Side-chain replacements in an antibody against a Microviridae nonstructural protein

The target is a nonstructural protein from unclassified Microviridae, or possibly one domain of it: MAQLLMAYQMRDVRNDVTFDPFFCFSDGEAKRRIRTLLACPQGSNAFCSHPTEFELYRVGSYDRCKVGFDSCVPVSLGVLSDL

The starting antibody Fv has a heavy chain (HC) and a light chain (LC), each numbered sequentially: VH: QVQLVQSGAEVAKPGTSVKLSCKASGYTSTHFRTQWVKQRPGQGLEWIGTIYSSDRVLGYAQKFQGKATLTADKSSKTVYMHLSSLASEDSAVYYCARNEVRGGQFMNYWGQGTSVTVSS VL: DIVMTQSHLSMSTSLGDPVSITCKASQDIDNYLAWYQQKPGQSPRRLIYSASNRAIGVPDRFTGSGAGTDFTFTISSVQAEDLAVYYCQQKYEYPRTFGGGTKLEIK

Every structure and every verdict on binding here comes from computation rather than laboratory measurement.

What does HC Phe106→His do, given that this CDR-H3 phenylalanine rests against target Arg11 and Asp16? Predicted affinity is essentially unchanged, and the starting design remains the current lead. Histidine gives up Arg11 but stays against Asp16 and hydrogen-bonds to its backbone, which may offset the loss.

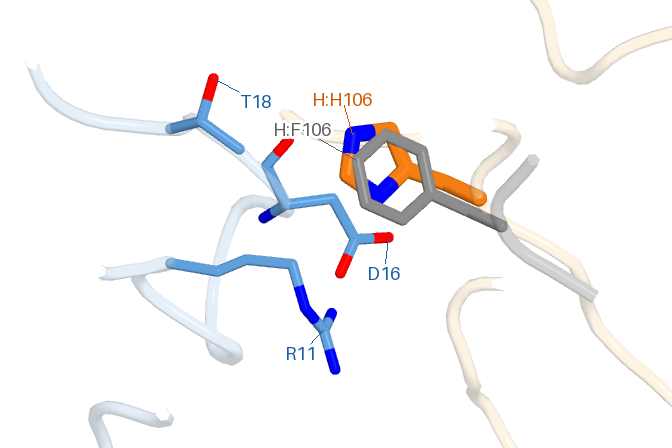
HC Phe106→His beside target Arg11, Asp16 and Thr18, with the old side chain gray, the new one orange and target residues blue. The close-ups each come from a single predicted structure, whose polar contacts are dashed; the text follows the consensus of the predictions, so the two can differ.

How does HC Phe106→Tyr/LC Tyr32→Phe/LC Arg96→Tyr fare? Besides altering the ring at HC 106, it changes LC Tyr32, which lies against target Arg14 and Asn15 and hydrogen-bonds to Arg14, and LC Arg96, which forms a salt bridge with target Glu53. The modelled interaction gets much weaker. The mutant cannot be placed reliably on the target, so no single replacement can be blamed.

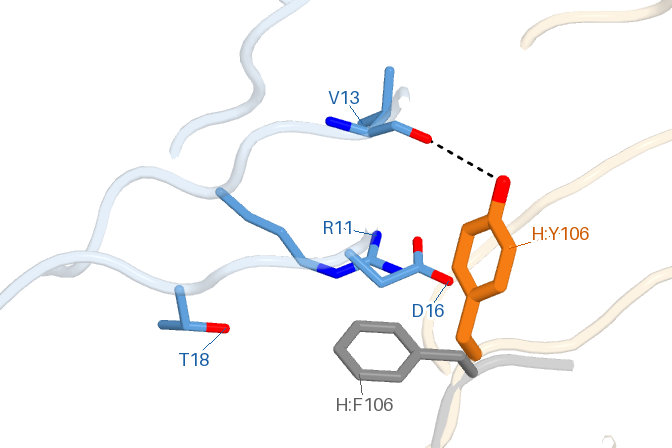
HC Phe106→Tyr with target Arg11, Val13, Asp16 and Thr18.

LC Ser50, in CDR-L2, touches target Asn15 and hydrogen-bonds to its backbone. What follows from LC Ser50→Asp? It is predicted to destabilize the complex severely. No dependable binding geometry emerges, but a plausible cause is the negative charge introduced near target Asp16.

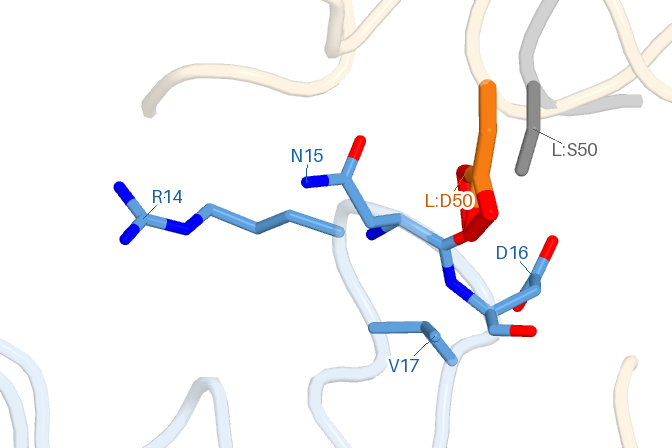
LC Ser50→Asp with target Arg14, Asn15, Asp16 and Val17.

What is the effect of HC Ser54→Ala/LC Tyr32→Gly/LC Tyr49→Asn? The serine hydrogen-bonds to target Asp82, while the tyrosines cover the stretch from target Arg14 to Asp16. Predicted affinity decreases sharply, and the mutant's position on the target is uncertain. Removing a hydroxyl and both rings probably strips away too much contact, though their separate costs are unknown.

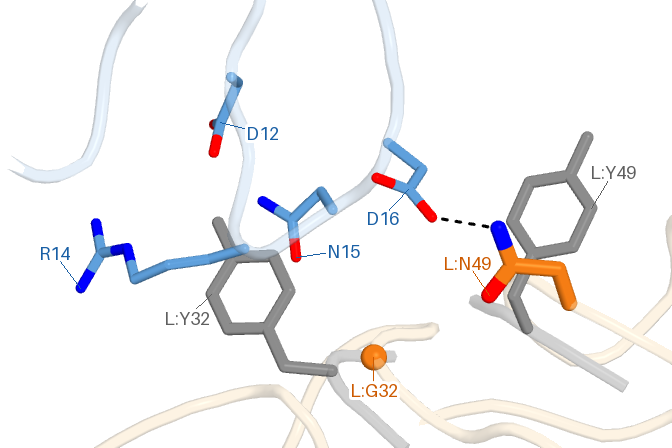
LC Tyr32→Gly/LC Tyr49→Asn with target Asp12, Arg14, Asn15 and Asp16.

What happens with LC Arg96→Trp, at the CDR-L3 position that pairs with target Glu53? The modelled interaction gets stronger, and this mutant becomes the current lead. Tryptophan lies against target Arg14, an arrangement that can suit an aromatic ring and a positive charge. HC Arg33 switches its salt bridge from target Glu55 to Glu53, HC Arg56 gains a hydrogen bond to target Ser81, and LC Tyr32 reaches target Asp12. Meanwhile HC Ser54 lets go of target Asp82 and HC Tyr52 of target Gly78. The gain may reflect this wider rearrangement as much as the new ring.

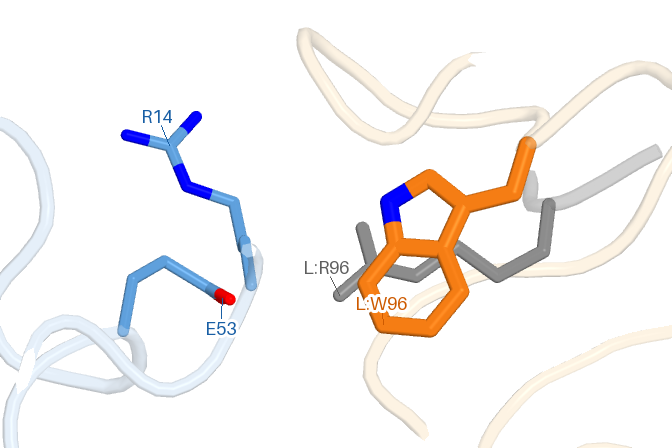
LC Arg96→Trp with target Arg14 and Glu53.

In the current lead, framework residue LC Tyr49 contacts target Asp16, and LC Tyr94 hydrogen-bonds to target Glu53. How does LC Tyr49→Phe/LC Tyr94→Val compare? The pair is computed to be unfavorable. Phenylalanine keeps the Asp16 contact, but valine makes no lasting contact, and HC Tyr52 takes over from HC Arg33 in bonding to the backbone of target Thr52. Losing the bond to Glu53 is a likely cost, although it is not tested alone.

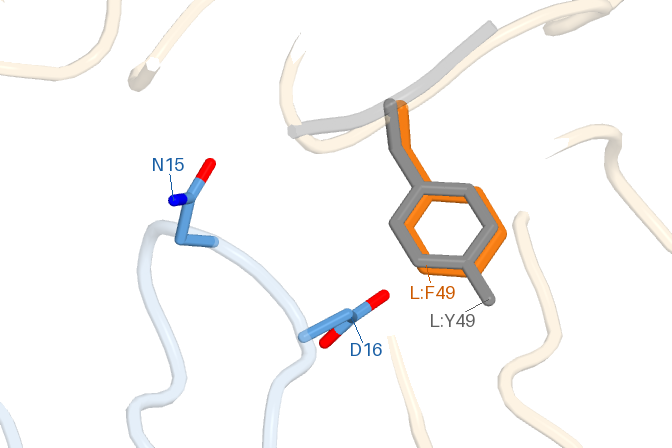
LC Tyr49→Phe with target Asn15 and Asp16.

HC Gly103 has no consistent contact with the target. What comes of HC Gly103→Ser? Predicted affinity holds about level, so the glycine stays. Serine only grazes target Pro74, apparently too lightly to matter.

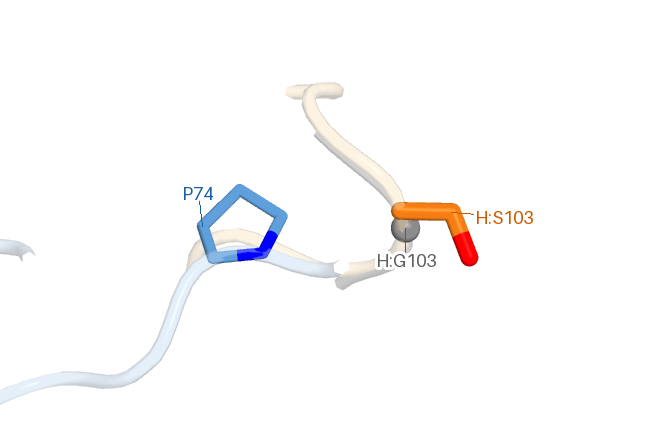
HC Gly103→Ser with target Pro74.

Where does HC Arg56→Lys/LC Ser50→Gly/LC Trp96→Arg leave the design? HC Arg56 bonds to target Ser81 and Asp82, LC Ser50 hydrogen-bonds to target Asn15, and LC Trp96 leans on target Arg14. The combination is predicted to stabilize the complex and becomes the current lead. Lysine keeps the arginine's partners, glycine just brushes Asn15, and the restored LC Arg96 pairs with Glu53 again. The links from HC Arg33 to target Glu55 and HC Ser54 to Asp82 also return. Only the lysine and glycine now differ from the start, so together they account for the advance over it, in unknown shares.

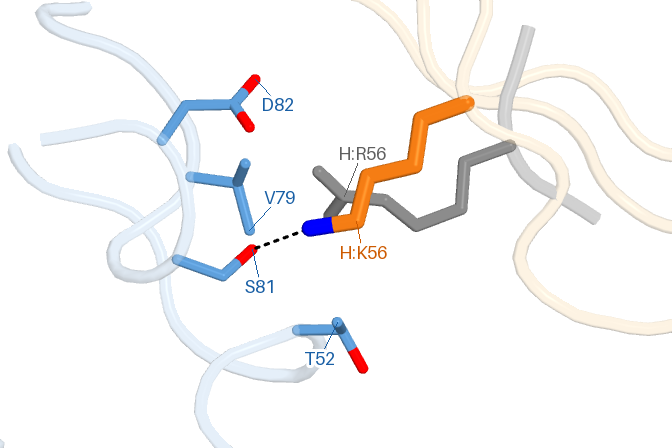
HC Arg56→Lys with target Thr52, Val79, Ser81 and Asp82.

With LC Gly50 only skimming target Asn15, what does LC Gly50→Arg bring? Predicted affinity decreases steeply, even though arginine lies against both Asn15 and target Val17. Since aspartate also fares badly here, the site may have little tolerance for extra bulk or for charge of either sign.

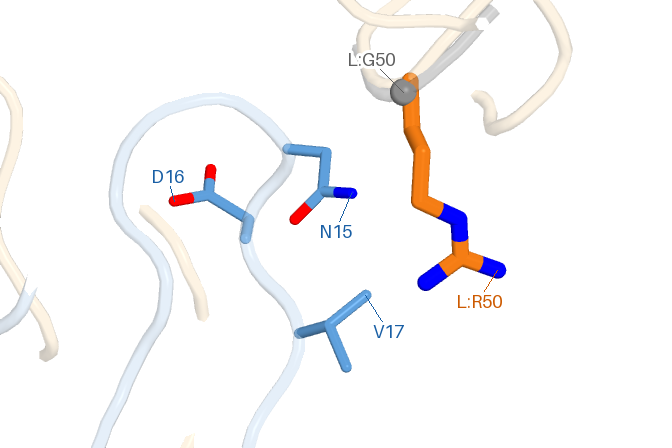
LC Gly50→Arg with target Asn15, Asp16 and Val17.

LC Tyr32 now hydrogen-bonds to target Asp12 and Arg14 and touches Asn15 as well. What does LC Tyr32→Phe do by itself? It is computed to be roughly neutral and is not carried forward. The ring stays against Arg14 and Asn15, while its hydrogen bonds vanish, along with the one from the LC Tyr92 backbone to Arg14. The ring therefore seems to matter more than the hydroxyl.

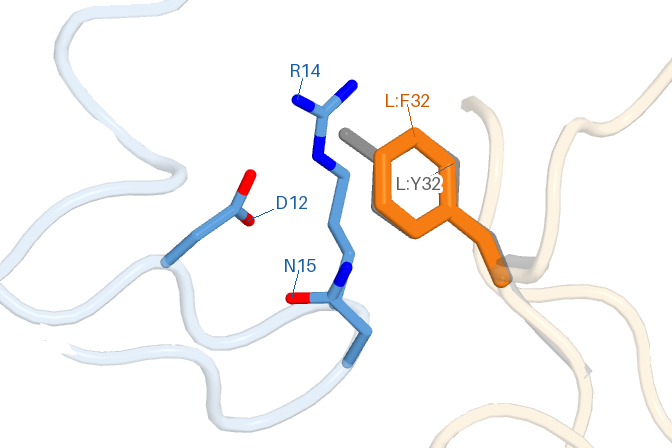
LC Tyr32→Phe with target Asp12, Arg14 and Asn15.

How does the complex respond to HC Tyr52→Arg/LC Gly50→Asn? The CDR-H2 tyrosine covers target Gly78 and Val79 and hydrogen-bonds to the Val79 backbone, while the glycine sits at the edge of target Asn15. The modelled interaction gets weaker. Arginine forms a salt bridge with target Asp82, and asparagine bonds to Asn15 and touches target Val17. However, HC His31 loses target Leu77, HC Arg33 loses target Glu55, and HC Ser54 loses Asp82. The new polar contacts seemingly cannot repay the disturbed fit, though either replacement could be responsible.

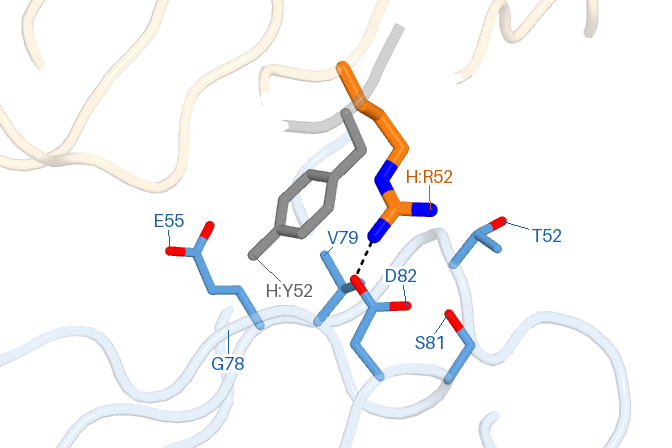
HC Tyr52→Arg with target Thr52, Glu55, Gly78, Val79, Ser81 and Asp82.

HC His31, in CDR-H1, lies along the target strand at Ser76, Leu77 and Gly78. What results from HC His31→Thr? This replacement is predicted to destabilize the complex. Threonine reaches only Ser76, and HC Ser54 loses its bond to target Asp82. A short, branched side chain probably cannot span the strand as the flat ring does.

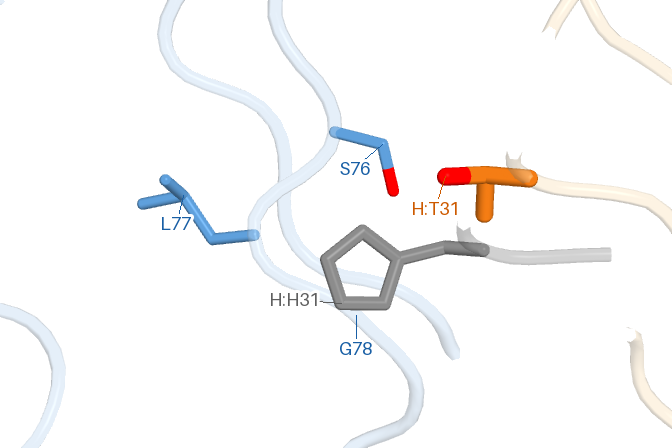
HC His31→Thr with target Ser76, Leu77 and Gly78.

What about HC Gly104→Phe/LC Asn31→Gln/LC Tyr94→Arg? The asparagine hydrogen-bonds to target Asn15, whereas the glycine and tyrosine make only glancing contact with target Pro74 and Glu53, respectively. The modelled interaction is about as strong as before, and the current lead stands. Phenylalanine settles against target Cys72, Val73 and Pro74, and arginine bonds to target Thr52 and forms a salt bridge with Glu53, but glutamine drifts off the target. Gains and losses may cancel, or each may be small.

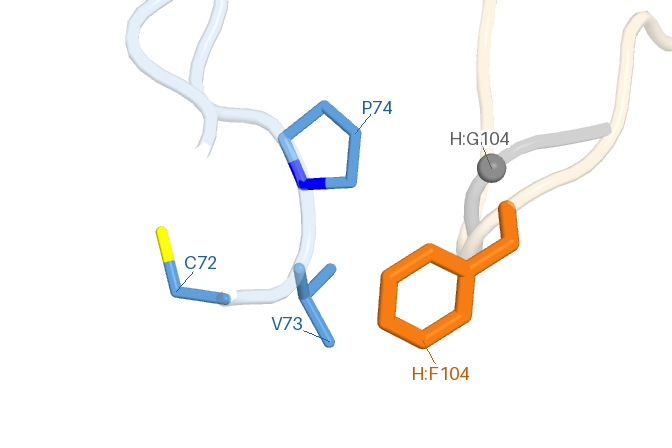
HC Gly104→Phe with target Cys72, Val73 and Pro74.

At the same lightly held spots by target Pro74 and Glu53, how does HC Gly104→Trp/LC Tyr94→Phe perform? Predicted affinity decreases. Tryptophan covers target Cys72 through Pro74 and phenylalanine meets Glu53, while HC His31 slips off target Leu77. The bulky indole might shift the heavy chain, or Glu53 might prefer a polar neighbor, but the mutant does not distinguish these ideas.

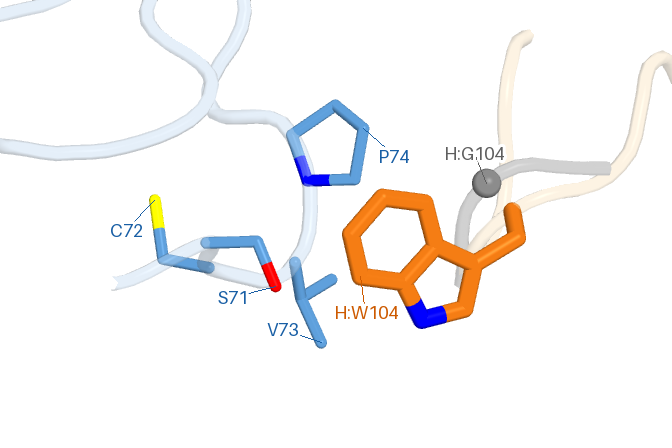
HC Gly104→Trp with target Ser71, Cys72, Val73 and Pro74.

HC Phe106 now touches target Thr18 as well as Arg11 and Asp16. What is the outcome of HC Phe106→Asp? It is computed to be highly unfavorable. Aspartate keeps only Asp16, putting like charges close together, and HC His31 loses target Leu77. Repulsion and the missing ring are the probable causes, consistent with the tolerance for histidine, which keeps a ring and carries no negative charge.

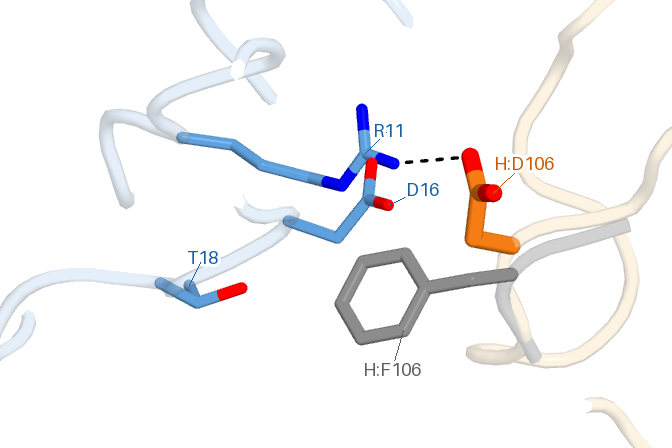
HC Phe106→Asp with target Arg11, Asp16 and Thr18.

How does HC His31→Trp/HC Phe106→Leu/LC Tyr94→Lys turn out? The original residues respectively meet target Ser76 through Gly78, cover target Arg11, Asp16 and Thr18, and brush target Glu53. The modelled interaction gets far weaker. Tryptophan retains the strand contacts and lysine bonds to target Thr52 and Glu53, but leucine holds only Asp16. Losing the ring at HC 106 is one suspect, yet histidine also leaves Arg11 without harm, and the other replacements may contribute.

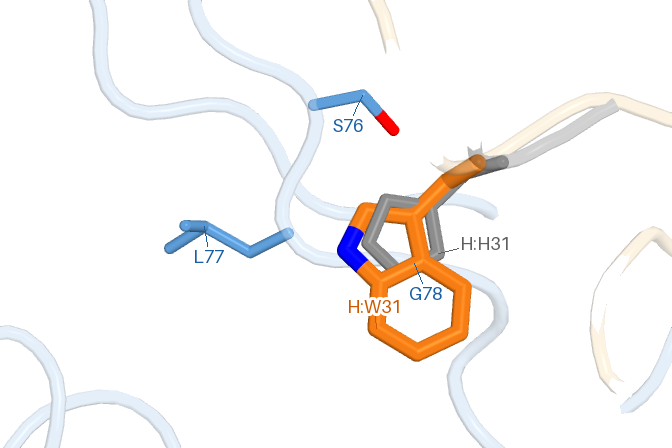
HC His31→Trp with target Ser76, Leu77 and Gly78.

HC Tyr52 rests on target Gly78 and Val79, HC Lys56 bonds to target Ser81 and Asp82, and HC Val101 sits against target Arg11 and Tyr57. What does HC Tyr52→Asn/HC Lys56→Arg/HC Val101→Ile produce? A large decrease in predicted affinity follows. Asparagine scarcely reaches Val79 and Asp82, arginine keeps only the salt bridge, and HC Ser54 loses Asp82, while isoleucine retains valine's partners. Removal of the tyrosine, shared with another weakened mutant, is the likeliest cause but is never isolated.

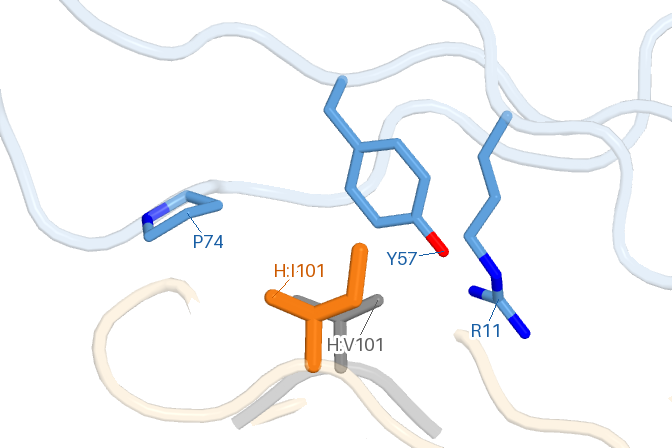
HC Val101→Ile with target Arg11, Tyr57 and Pro74.

What does HC Leu58→Phe/LC Tyr49→Leu do, where the leucine touches target Thr52 and the tyrosine target Asp16? Predicted affinity increases, making this mutant the current lead. Phenylalanine reaches target Val79 as well as Thr52, and leucine fits along target Arg14, Asn15 and Asp16. HC Tyr52 and HC Lys56 close up against target Asp82, although the lysine loses its bond to target Ser81. A closer fit on both chains probably explains the gain, which cannot be assigned to either replacement.

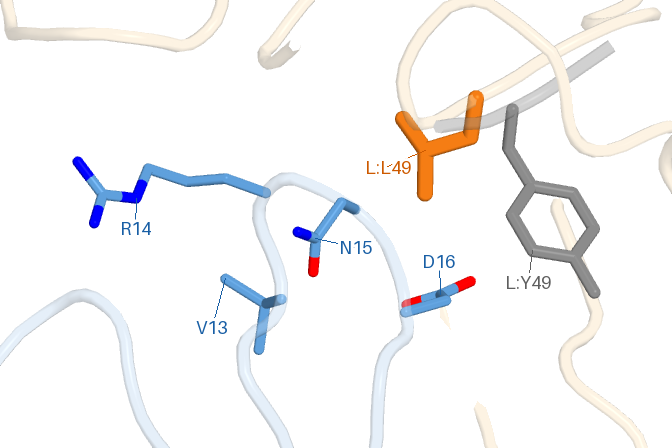
LC Tyr49→Leu with target Val13, Arg14, Asn15 and Asp16.

The best design overall carries HC Arg56→Lys/HC Leu58→Phe/LC Tyr49→Leu/LC Ser50→Gly. Its interface is modelled with confidence, and its predicted affinity is far above that of the start: VH: QVQLVQSGAEVAKPGTSVKLSCKASGYTSTHFRTQWVKQRPGQGLEWIGTIYSSDKVFGYAQKFQGKATLTADKSSKTVYMHLSSLASEDSAVYYCARNEVRGGQFMNYWGQGTSVTVSS VL: DIVMTQSHLSMSTSLGDPVSITCKASQDIDNYLAWYQQKPGQSPRRLILGASNRAIGVPDRFTGSGAGTDFTFTISSVQAEDLAVYYCQQKYEYPRTFGGGTKLEIK

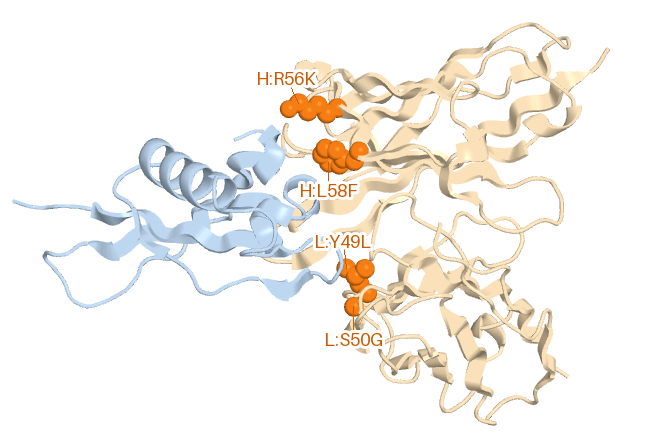
The whole final complex, with the target pale blue, the binder pale orange and side chains that differ from the start as orange spheres.

What, then, does this target want from a binder? Around target Arg11 through Thr18, the predictions favor close coverage by uncharged side chains: a phenylalanine or histidine ring at HC 106, a ring at LC 32, and leucine at LC 49 with glycine at LC 50, though those two are only tested alongside other replacements. Along target Ser76 through Val79, they favor histidine at HC 31 and probably aromatic residues at HC 52 and HC 58.

The best model also matches the target's acids with positive partners: HC Arg33 for Glu55, HC Lys56 for Asp82, LC Arg46 for Asp16 and LC Arg96 for Glu53, though tryptophan also serves well at LC 96. The predictions argue against negative charge near target Asp16, larger or charged residues at LC 50, and giving up the rings at HC 31 and HC 52. Added contact near target Pro74 and extra salt bridges bring no predicted gain in the mutants tried.